Side-chain changes in a nanobody against a PemK-like toxin

The target, a PemK-like, MazF-like toxin of a type II toxin-antitoxin system: MAQRIVRRGSIVLVRYPFTDLSNTKVRPAVVLTPDHLIRRLDDVLCLFVSSSIPAELLPTDFILEPGNSSFPGAGLKYRSVFRTHKLALLDKSLVLRVLGELDRDLMNEIEERLQIVLGL

The starting nanobody: QLQLQESGPGLVKPSETLSLTCTVSGGSVSDIDYSWGWIRQPPGKGLEWIGHIYYRVGTDYNPSLENRVTISVDTSKNQFSLKLSSVTAADTAVYYCARGDFLRDTEDYFDYRGQGTLVTVSS

Structure prediction before any mutation:
């Protein structure tokens, strides 16, 4: 099976250790680290993806609907929320595989919300 | 529709290896969107996660069991299996095979499981 290259905008499966000492979880995330830094660093900045839609949305949340024309390229199956404050810096060894990729339009939606979250 | 069925011996002697198989129908063990795993419930106790395998990705095991547990996949029979070595009476439990979905947030380790099979470790 050919390995897909991880780049900014890749939707990846990551192993994420939770505070639950009895397990780890595997969950999707979008890679935010710019491509030139990915090649040089040991880790990647990721934004977690969740199919659990919160009851109260923040202005910094982005929902990707299955009906969105860009959805198939993401490699997700369910309506998903990108809560842009849910950032994690992850060692590259925790990245298990590439599921898909967000296109330019979807990345623009996330980037606009990230600017707000980061006070930029 | 997805169905999971455990099979294997119901009685295992101490120090031997517990070996169970889960037969999957209505789905595929090679589907890369899912993990396939095992949980158990000792008599009168809560559920304990044993581990799971992701086809062509790898395995994760409960740290308290990892030196004794092996989970593997047989794609030709659409099955996955559990081997737990060096068993004691503490390993007596109802064992369930199960499926996990990486893309659906759940509070449980797995979203589907079989009916369970009792394995007794006894002389």

The site on the toxin spans strands and loops. The strands mix hydrophobic Leu13, Val26, Leu96 and Leu99 with basic Arg15, Lys25, Arg27 and Arg97, while the loops contribute Leu21 to Asn23, Val49 to Ser52 and Gly75 to Tyr78.

All structures and outcomes here are computed predictions, with no experiment behind them. Each trial mutates the best design so far, and only the nanobody changes. Residues are numbered sequentially along each chain, without an antibody scheme.

1. The nanobody receives glutamate in place of Asp101 and leucine in place of Glu107, both in CDR3. The starting design cannot be placed reliably on the toxin, so its contacts are unknown. Computed binding goes down. Either the longer acid or the lost charge could be responsible.

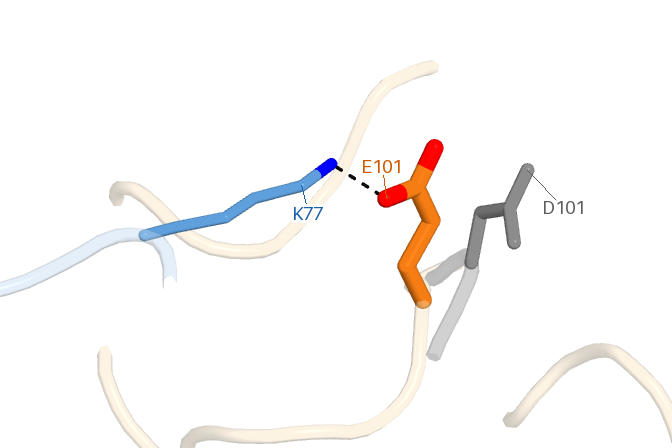
Glutamate in place of Asp101 near toxin Lys77, with the old binder laid onto the new pose, the old side chain gray, the new one orange and target residues blue. Throughout, dashed lines are the polar contacts of just the one model drawn; the text counts only contacts that most of the models share.

2. Tryptophan in place of Tyr54 enlarges a CDR2 ring, and phenylalanine in place of Asp101 trades a charge for an aromatic group. This variant is predicted to bind more weakly than the start. Its position on the toxin is too uncertain to suggest why.

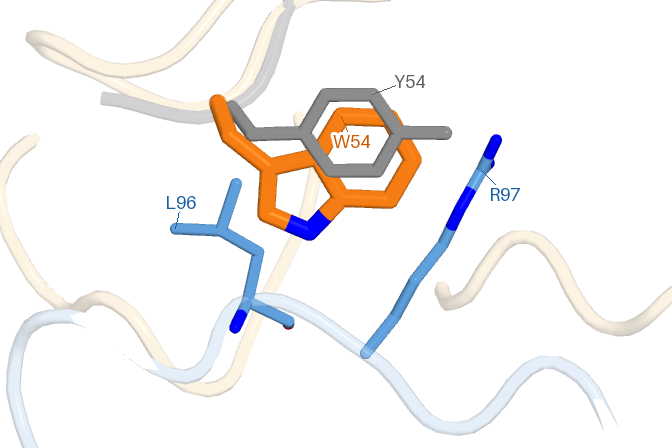
Tryptophan in place of Tyr54 near toxin Leu96 and Arg97, with the old binder overlaid on the new pose.

3. Glutamate in place of Asp60 lengthens a CDR2 acid, while leucine in place of Phe102 makes a hydrophobic CDR3 residue smaller. Predicted binding is about the same, and the start is retained. The mutations might each be neutral or might cancel.

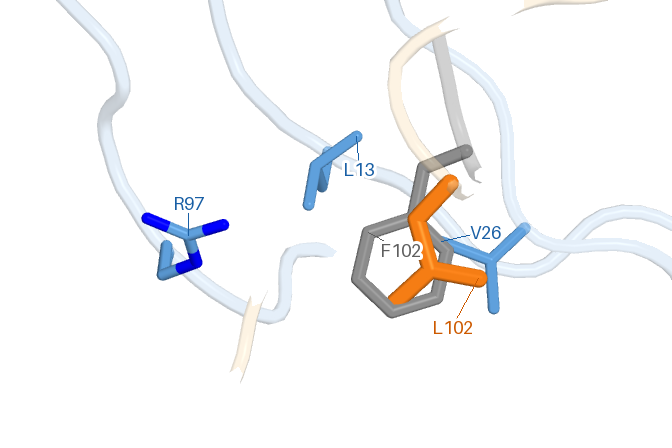
Leucine in place of Phe102, with toxin Leu13, Val26 and Arg97.

4. The only mutation is tyrosine in place of Asp60, a large neutral ring for a small acid. It is expected to hurt. The position may prefer a negative charge or less bulk, though there are no dependable contacts to judge by.

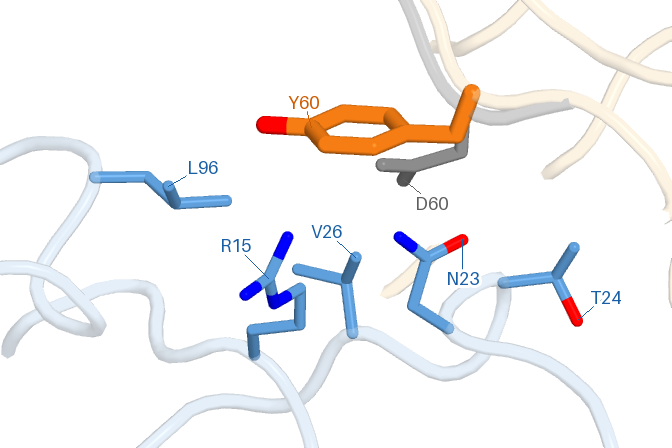
Tyrosine in place of Asp60, with toxin Arg15, Thr24 and Leu96.

5. CDR3 takes tyrosine in place of Phe102 and histidine in place of Asp105, adding a hydroxyl and removing a negative charge. The pair comes out behind the start in the prediction, again without a settled complex to explain it.

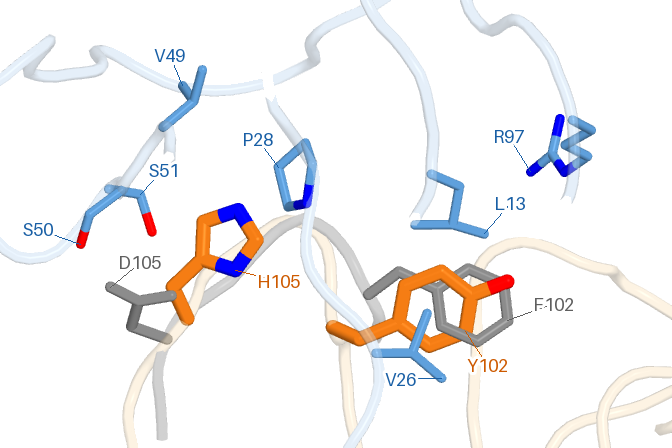
Histidine in place of Asp105 and tyrosine in place of Phe102, with toxin Leu13, Val26, Ser50 and Ser51.

6. Valine in place of Leu103 shortens a hydrophobic CDR3 side chain and branches it nearer the backbone. The result is a poorer predicted binder. Lost reach is a plausible cause, but the placement remains unclear.

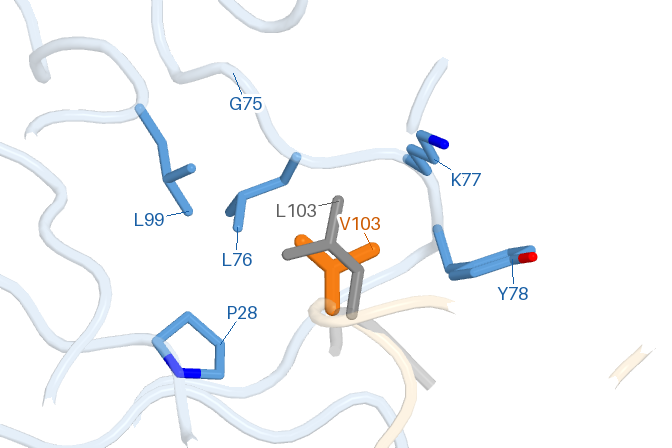
Valine in place of Leu103, with toxin Leu76, Lys77, Tyr78 and Leu99.

7. Proline in place of Ile32 restricts the backbone of CDR1. Computed binding holds roughly level, so the start remains the best design so far. This variant can be placed on the toxin, with Pro32 lying against the target's Arg97 and hydrogen bonding to it through the backbone.

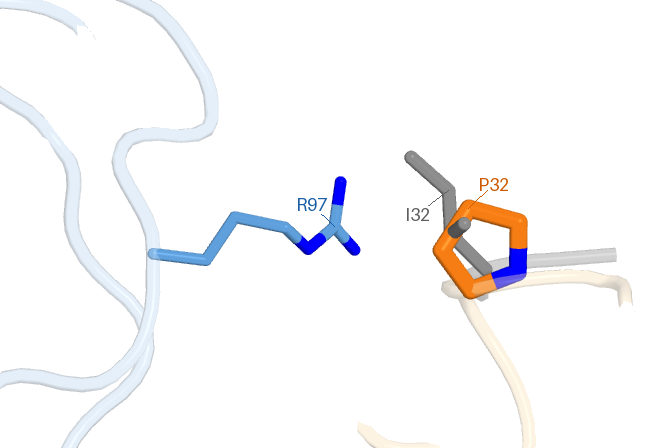
Proline in place of Ile32, beside toxin Arg97.

8. Two aromatic residues become aliphatic, with leucine in place of Tyr54 and leucine in place of Phe102. The variant is predicted to bind far more tightly, and both mutations are carried forward. Leu54 rests on toxin Val26, and Leu102 on Leu13 and Val26. Compact side chains probably fit this hydrophobic strand surface better than the rings. Neither earns the credit alone, and Leu102 brings no net gain when paired with Glu60 in trial 3.

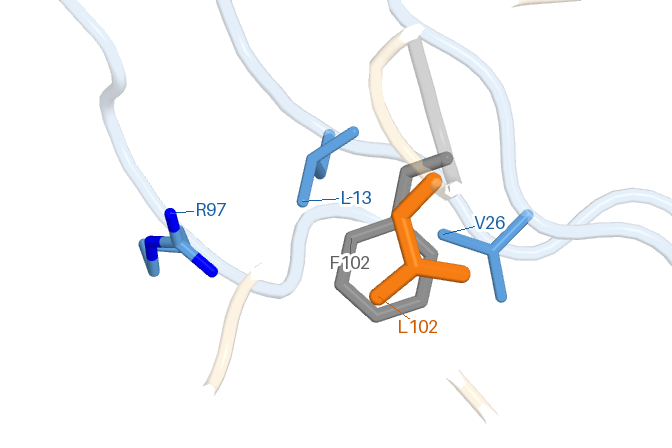
Leucine in place of Phe102, shown with toxin Leu13, Val26 and Arg97.

9. Serine goes in place of Asp105, which forms salt bridges with toxin Lys25 and Arg27 and uses its backbone to hydrogen bond with Ser50, Ser51 and Ser52. The prediction is essentially unchanged, and aspartate stays. Ser105 gives up the salt bridges but keeps backbone bonds to toxin Ser50 and Ser51 and reaches the backbone of Val49. That new hydrogen bond may compensate, or the salt bridges may be worth little.

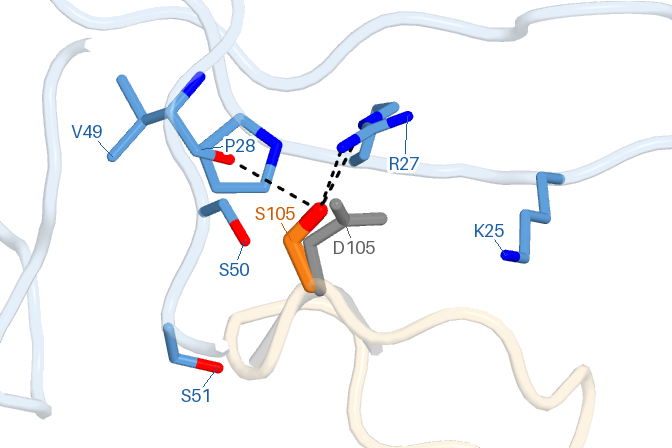
Serine in place of Asp105, with toxin Lys25, Arg27 and Val49 to Ser51.

10. CDR3 receives leucine in place of Glu107, which only grazes toxin Lys25 and Ser52, and arginine in place of Tyr109, which leans on and hydrogen bonds to Asn23. Computed binding goes down, and neither is kept. Leu107 finds no lasting partner, while Arg109 touches toxin Asn23 and bonds to the backbone of Thr24. The nanobody's Trp49 also loses contact with toxin Ser22. A more positive loop may suit this basic site poorly.

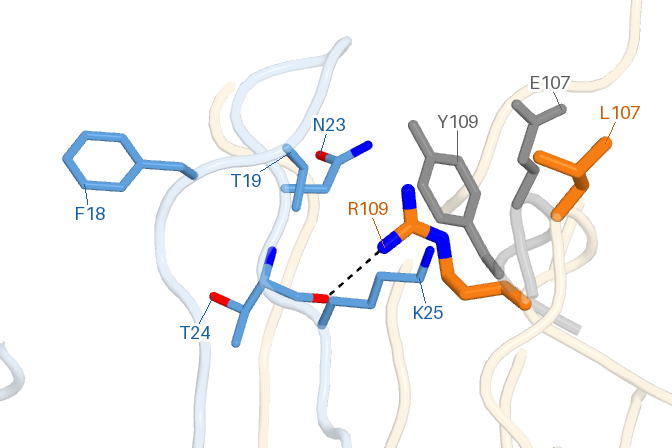
Arginine in place of Tyr109 and leucine in place of Glu107, with toxin Asn23, Thr24 and Lys25.

11. This trial puts glutamate in place of Val57, a CDR2 residue touching toxin Leu96, and phenylalanine in place of Leu103, which touches Lys77 and Leu99. It comes out ahead in the prediction and becomes the best design so far. Phe103 keeps leucine's partners and adds toxin Leu76 and Tyr78, while the backbone of Glu57 hydrogen bonds to Arg15. The nanobody's Asp105 rearranges its hydrogen bonds and loses its salt bridge to toxin Lys25. The ring plausibly fills its site more fully, though Glu57 may contribute too.

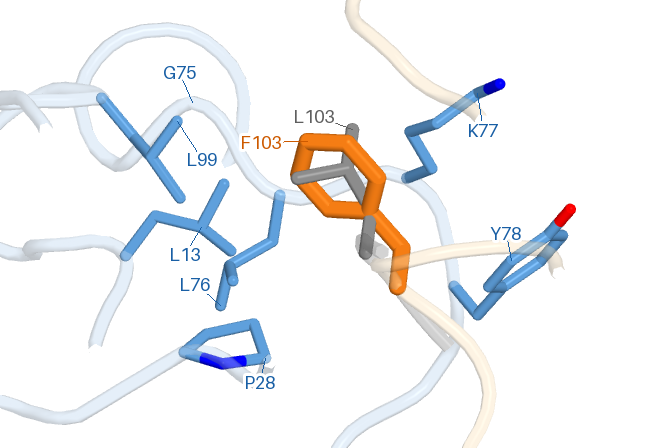
Phenylalanine in place of Leu103, with toxin Leu76, Lys77, Tyr78 and Leu99.

12. Histidine in place of Leu54 accompanies glutamate in place of Asp101. The leucine lightly brushes toxin Arg15, Val26 and Leu96, and the aspartate sits against Tyr78 and hydrogen bonds to it. The variant is predicted to bind far more weakly and is set aside. It no longer has a reliable placement, so contacts cannot explain the drop. Glu101 also features in trial 1, hinting that the acid's length matters, but it is never changed alone.

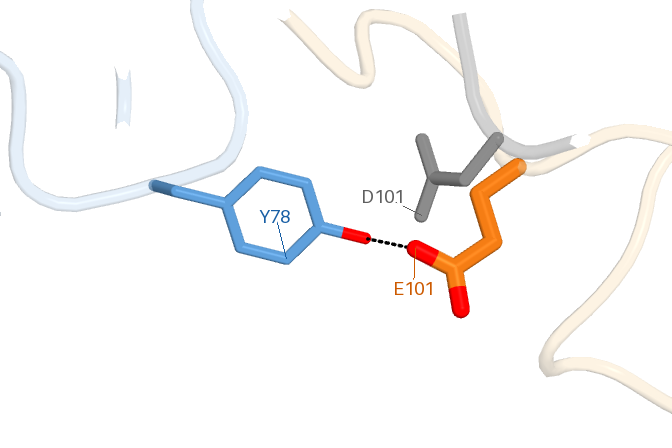
Glutamate in place of Asp101, beside toxin Tyr78.

13. The mutations are tryptophan in place of Asp60 and phenylalanine in place of Arg104. Asp60 forms a salt bridge with toxin Arg15 and touches Thr24, while Arg104, in CDR3, lies against Tyr78. Computed binding falls steeply, and both are dropped. Phe104 still meets Tyr78, but Trp60 contacts Arg15 and Leu96 with no charge to offer, and the nanobody's Glu57 loses its bond to Arg15. Together with trial 4, this suggests that position 60 needs its acid, although Phe104 may share the cost.

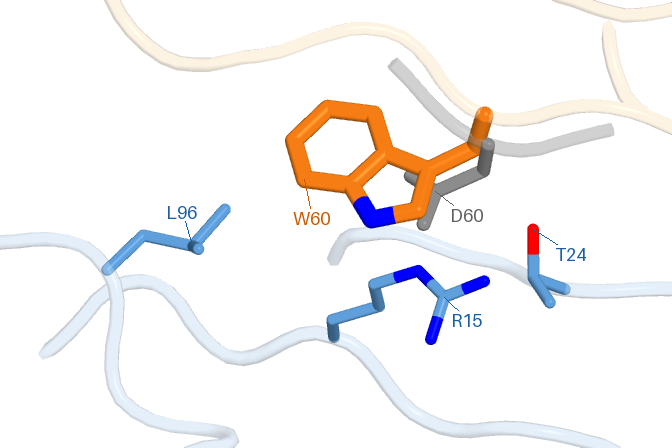
Tryptophan in place of Asp60, with toxin Arg15, Thr24 and Leu96.

14. The nanobody takes glutamate in place of Ile32, which contacts toxin Arg97, and glutamate in place of Phe103, which nestles among Leu76, Lys77, Tyr78 and Leu99. The pair is expected to hurt and is not kept. Glu32 gains a salt bridge to Arg97, but its neighbor Asp33 loses one to the same residue. Glu103 hydrogen bonds to the backbone of toxin Lys77 and no longer reaches Leu99. Probably the salt bridge is merely exchanged, while a charge occupies a partly hydrophobic site.

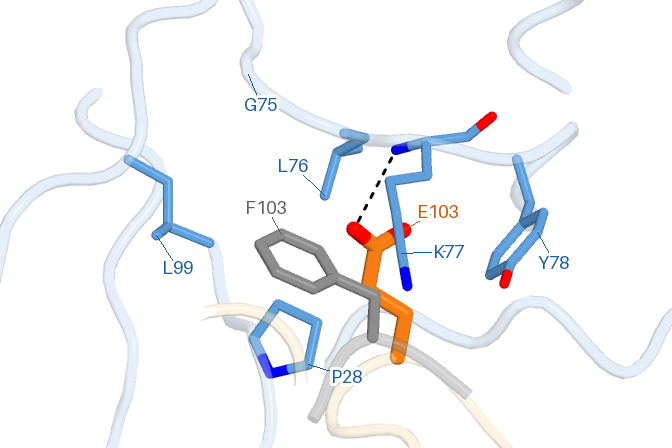
Glutamate in place of Phe103, with toxin Leu76, Lys77, Tyr78 and Leu99.

15. Glycine in place of Phe103, on its own, removes the ring from those same toxin residues. This is a far poorer predicted binder, so phenylalanine stays. Gly103 makes only faint contact with toxin Pro28 and Tyr78, and the nanobody's Asp33 again loses its salt bridge to Arg97. The likely cost is the vacated packing surface, perhaps compounded by a more flexible CDR3.

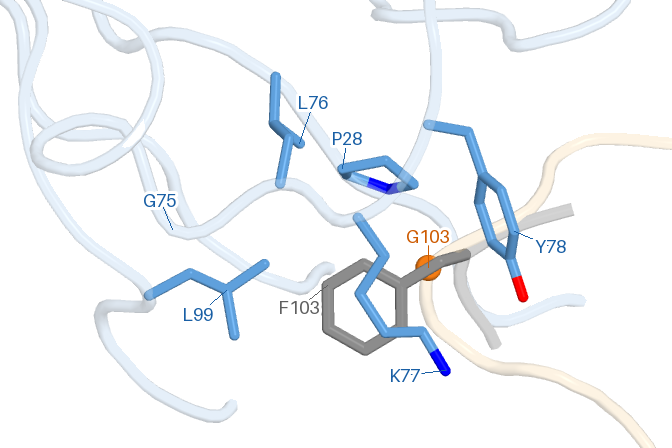
Glycine in place of Phe103, with toxin Pro28, Gly75 to Tyr78 and Leu99.

16. Glycine in place of Tyr109 removes the side chain that touches and hydrogen bonds to toxin Asn23. Computed binding goes up, and the mutation is kept. Gly109 only skims toxin Lys25, and the nanobody's Asp105 loses some hydrogen bonds to Ser51 and Ser52, so the contacts do not explain the gain. Less bulk or a freer backbone may help the loop settle.

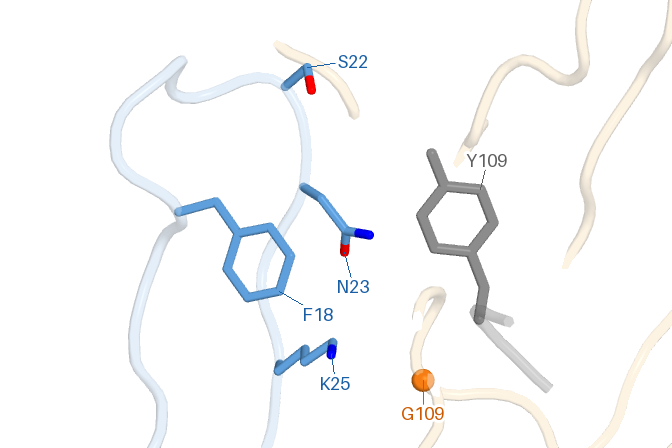
Glycine in place of Tyr109, with toxin Phe18, Ser22, Asn23 and Lys25.

The best design overall is that of trial 16, carrying Leu54, Glu57, Leu102, Phe103 and Gly109. It has a confidently modelled interface and is predicted to bind far more tightly than the start.

Its sequence: QLQLQESGPGLVKPSETLSLTCTVSGGSVSDIDYSWGWIRQPPGKGLEWIGHILYREGTDYNPSLENRVTISVDTSKNQFSLKLSSVTAADTAVYYCARGDLFRDTEDGFDYRGQGTLVTVSS

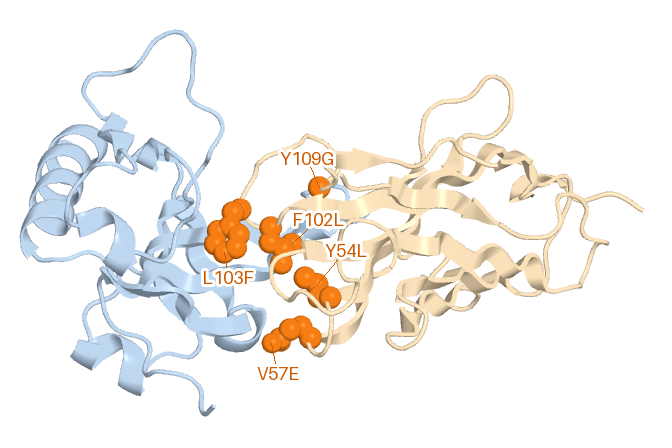
The whole final complex, with the toxin pale blue, the nanobody pale orange and side chains that differ from the start as orange spheres.

Against this target, the predictions favor a hydrophobic center with acidic residues around it. Binder position 103 does best with a large hydrophobic side chain, phenylalanine among those tried, spanning toxin Leu76, Lys77, Tyr78 and Leu99. Leucines at 54 and 102, favored as a pair, cover toxin Val26 and Leu13. Glycine is preferred to tyrosine at 109.

Around that center, the binder's Asp60 pairs with toxin Arg15, Asp33 with Lys77 and Arg97, and Asp105 with Arg27, although serine serves about as well at 105. The binder's Asp101 hydrogen bonds to toxin Tyr78. Positions 32, 57, 103 and 105 to 107 add hydrogen bonds through their backbones, and framework Trp49 and Pro63, never varied here, lie against the toxin around Ser22.

The predictions argue most directly against shrinking position 103 or placing an aromatic ring at 60. Evidence from paired mutations also cautions against a charge at 103, a replacement for Asp101, tryptophan or histidine at 54, and a more positive CDR3 beside this basic surface.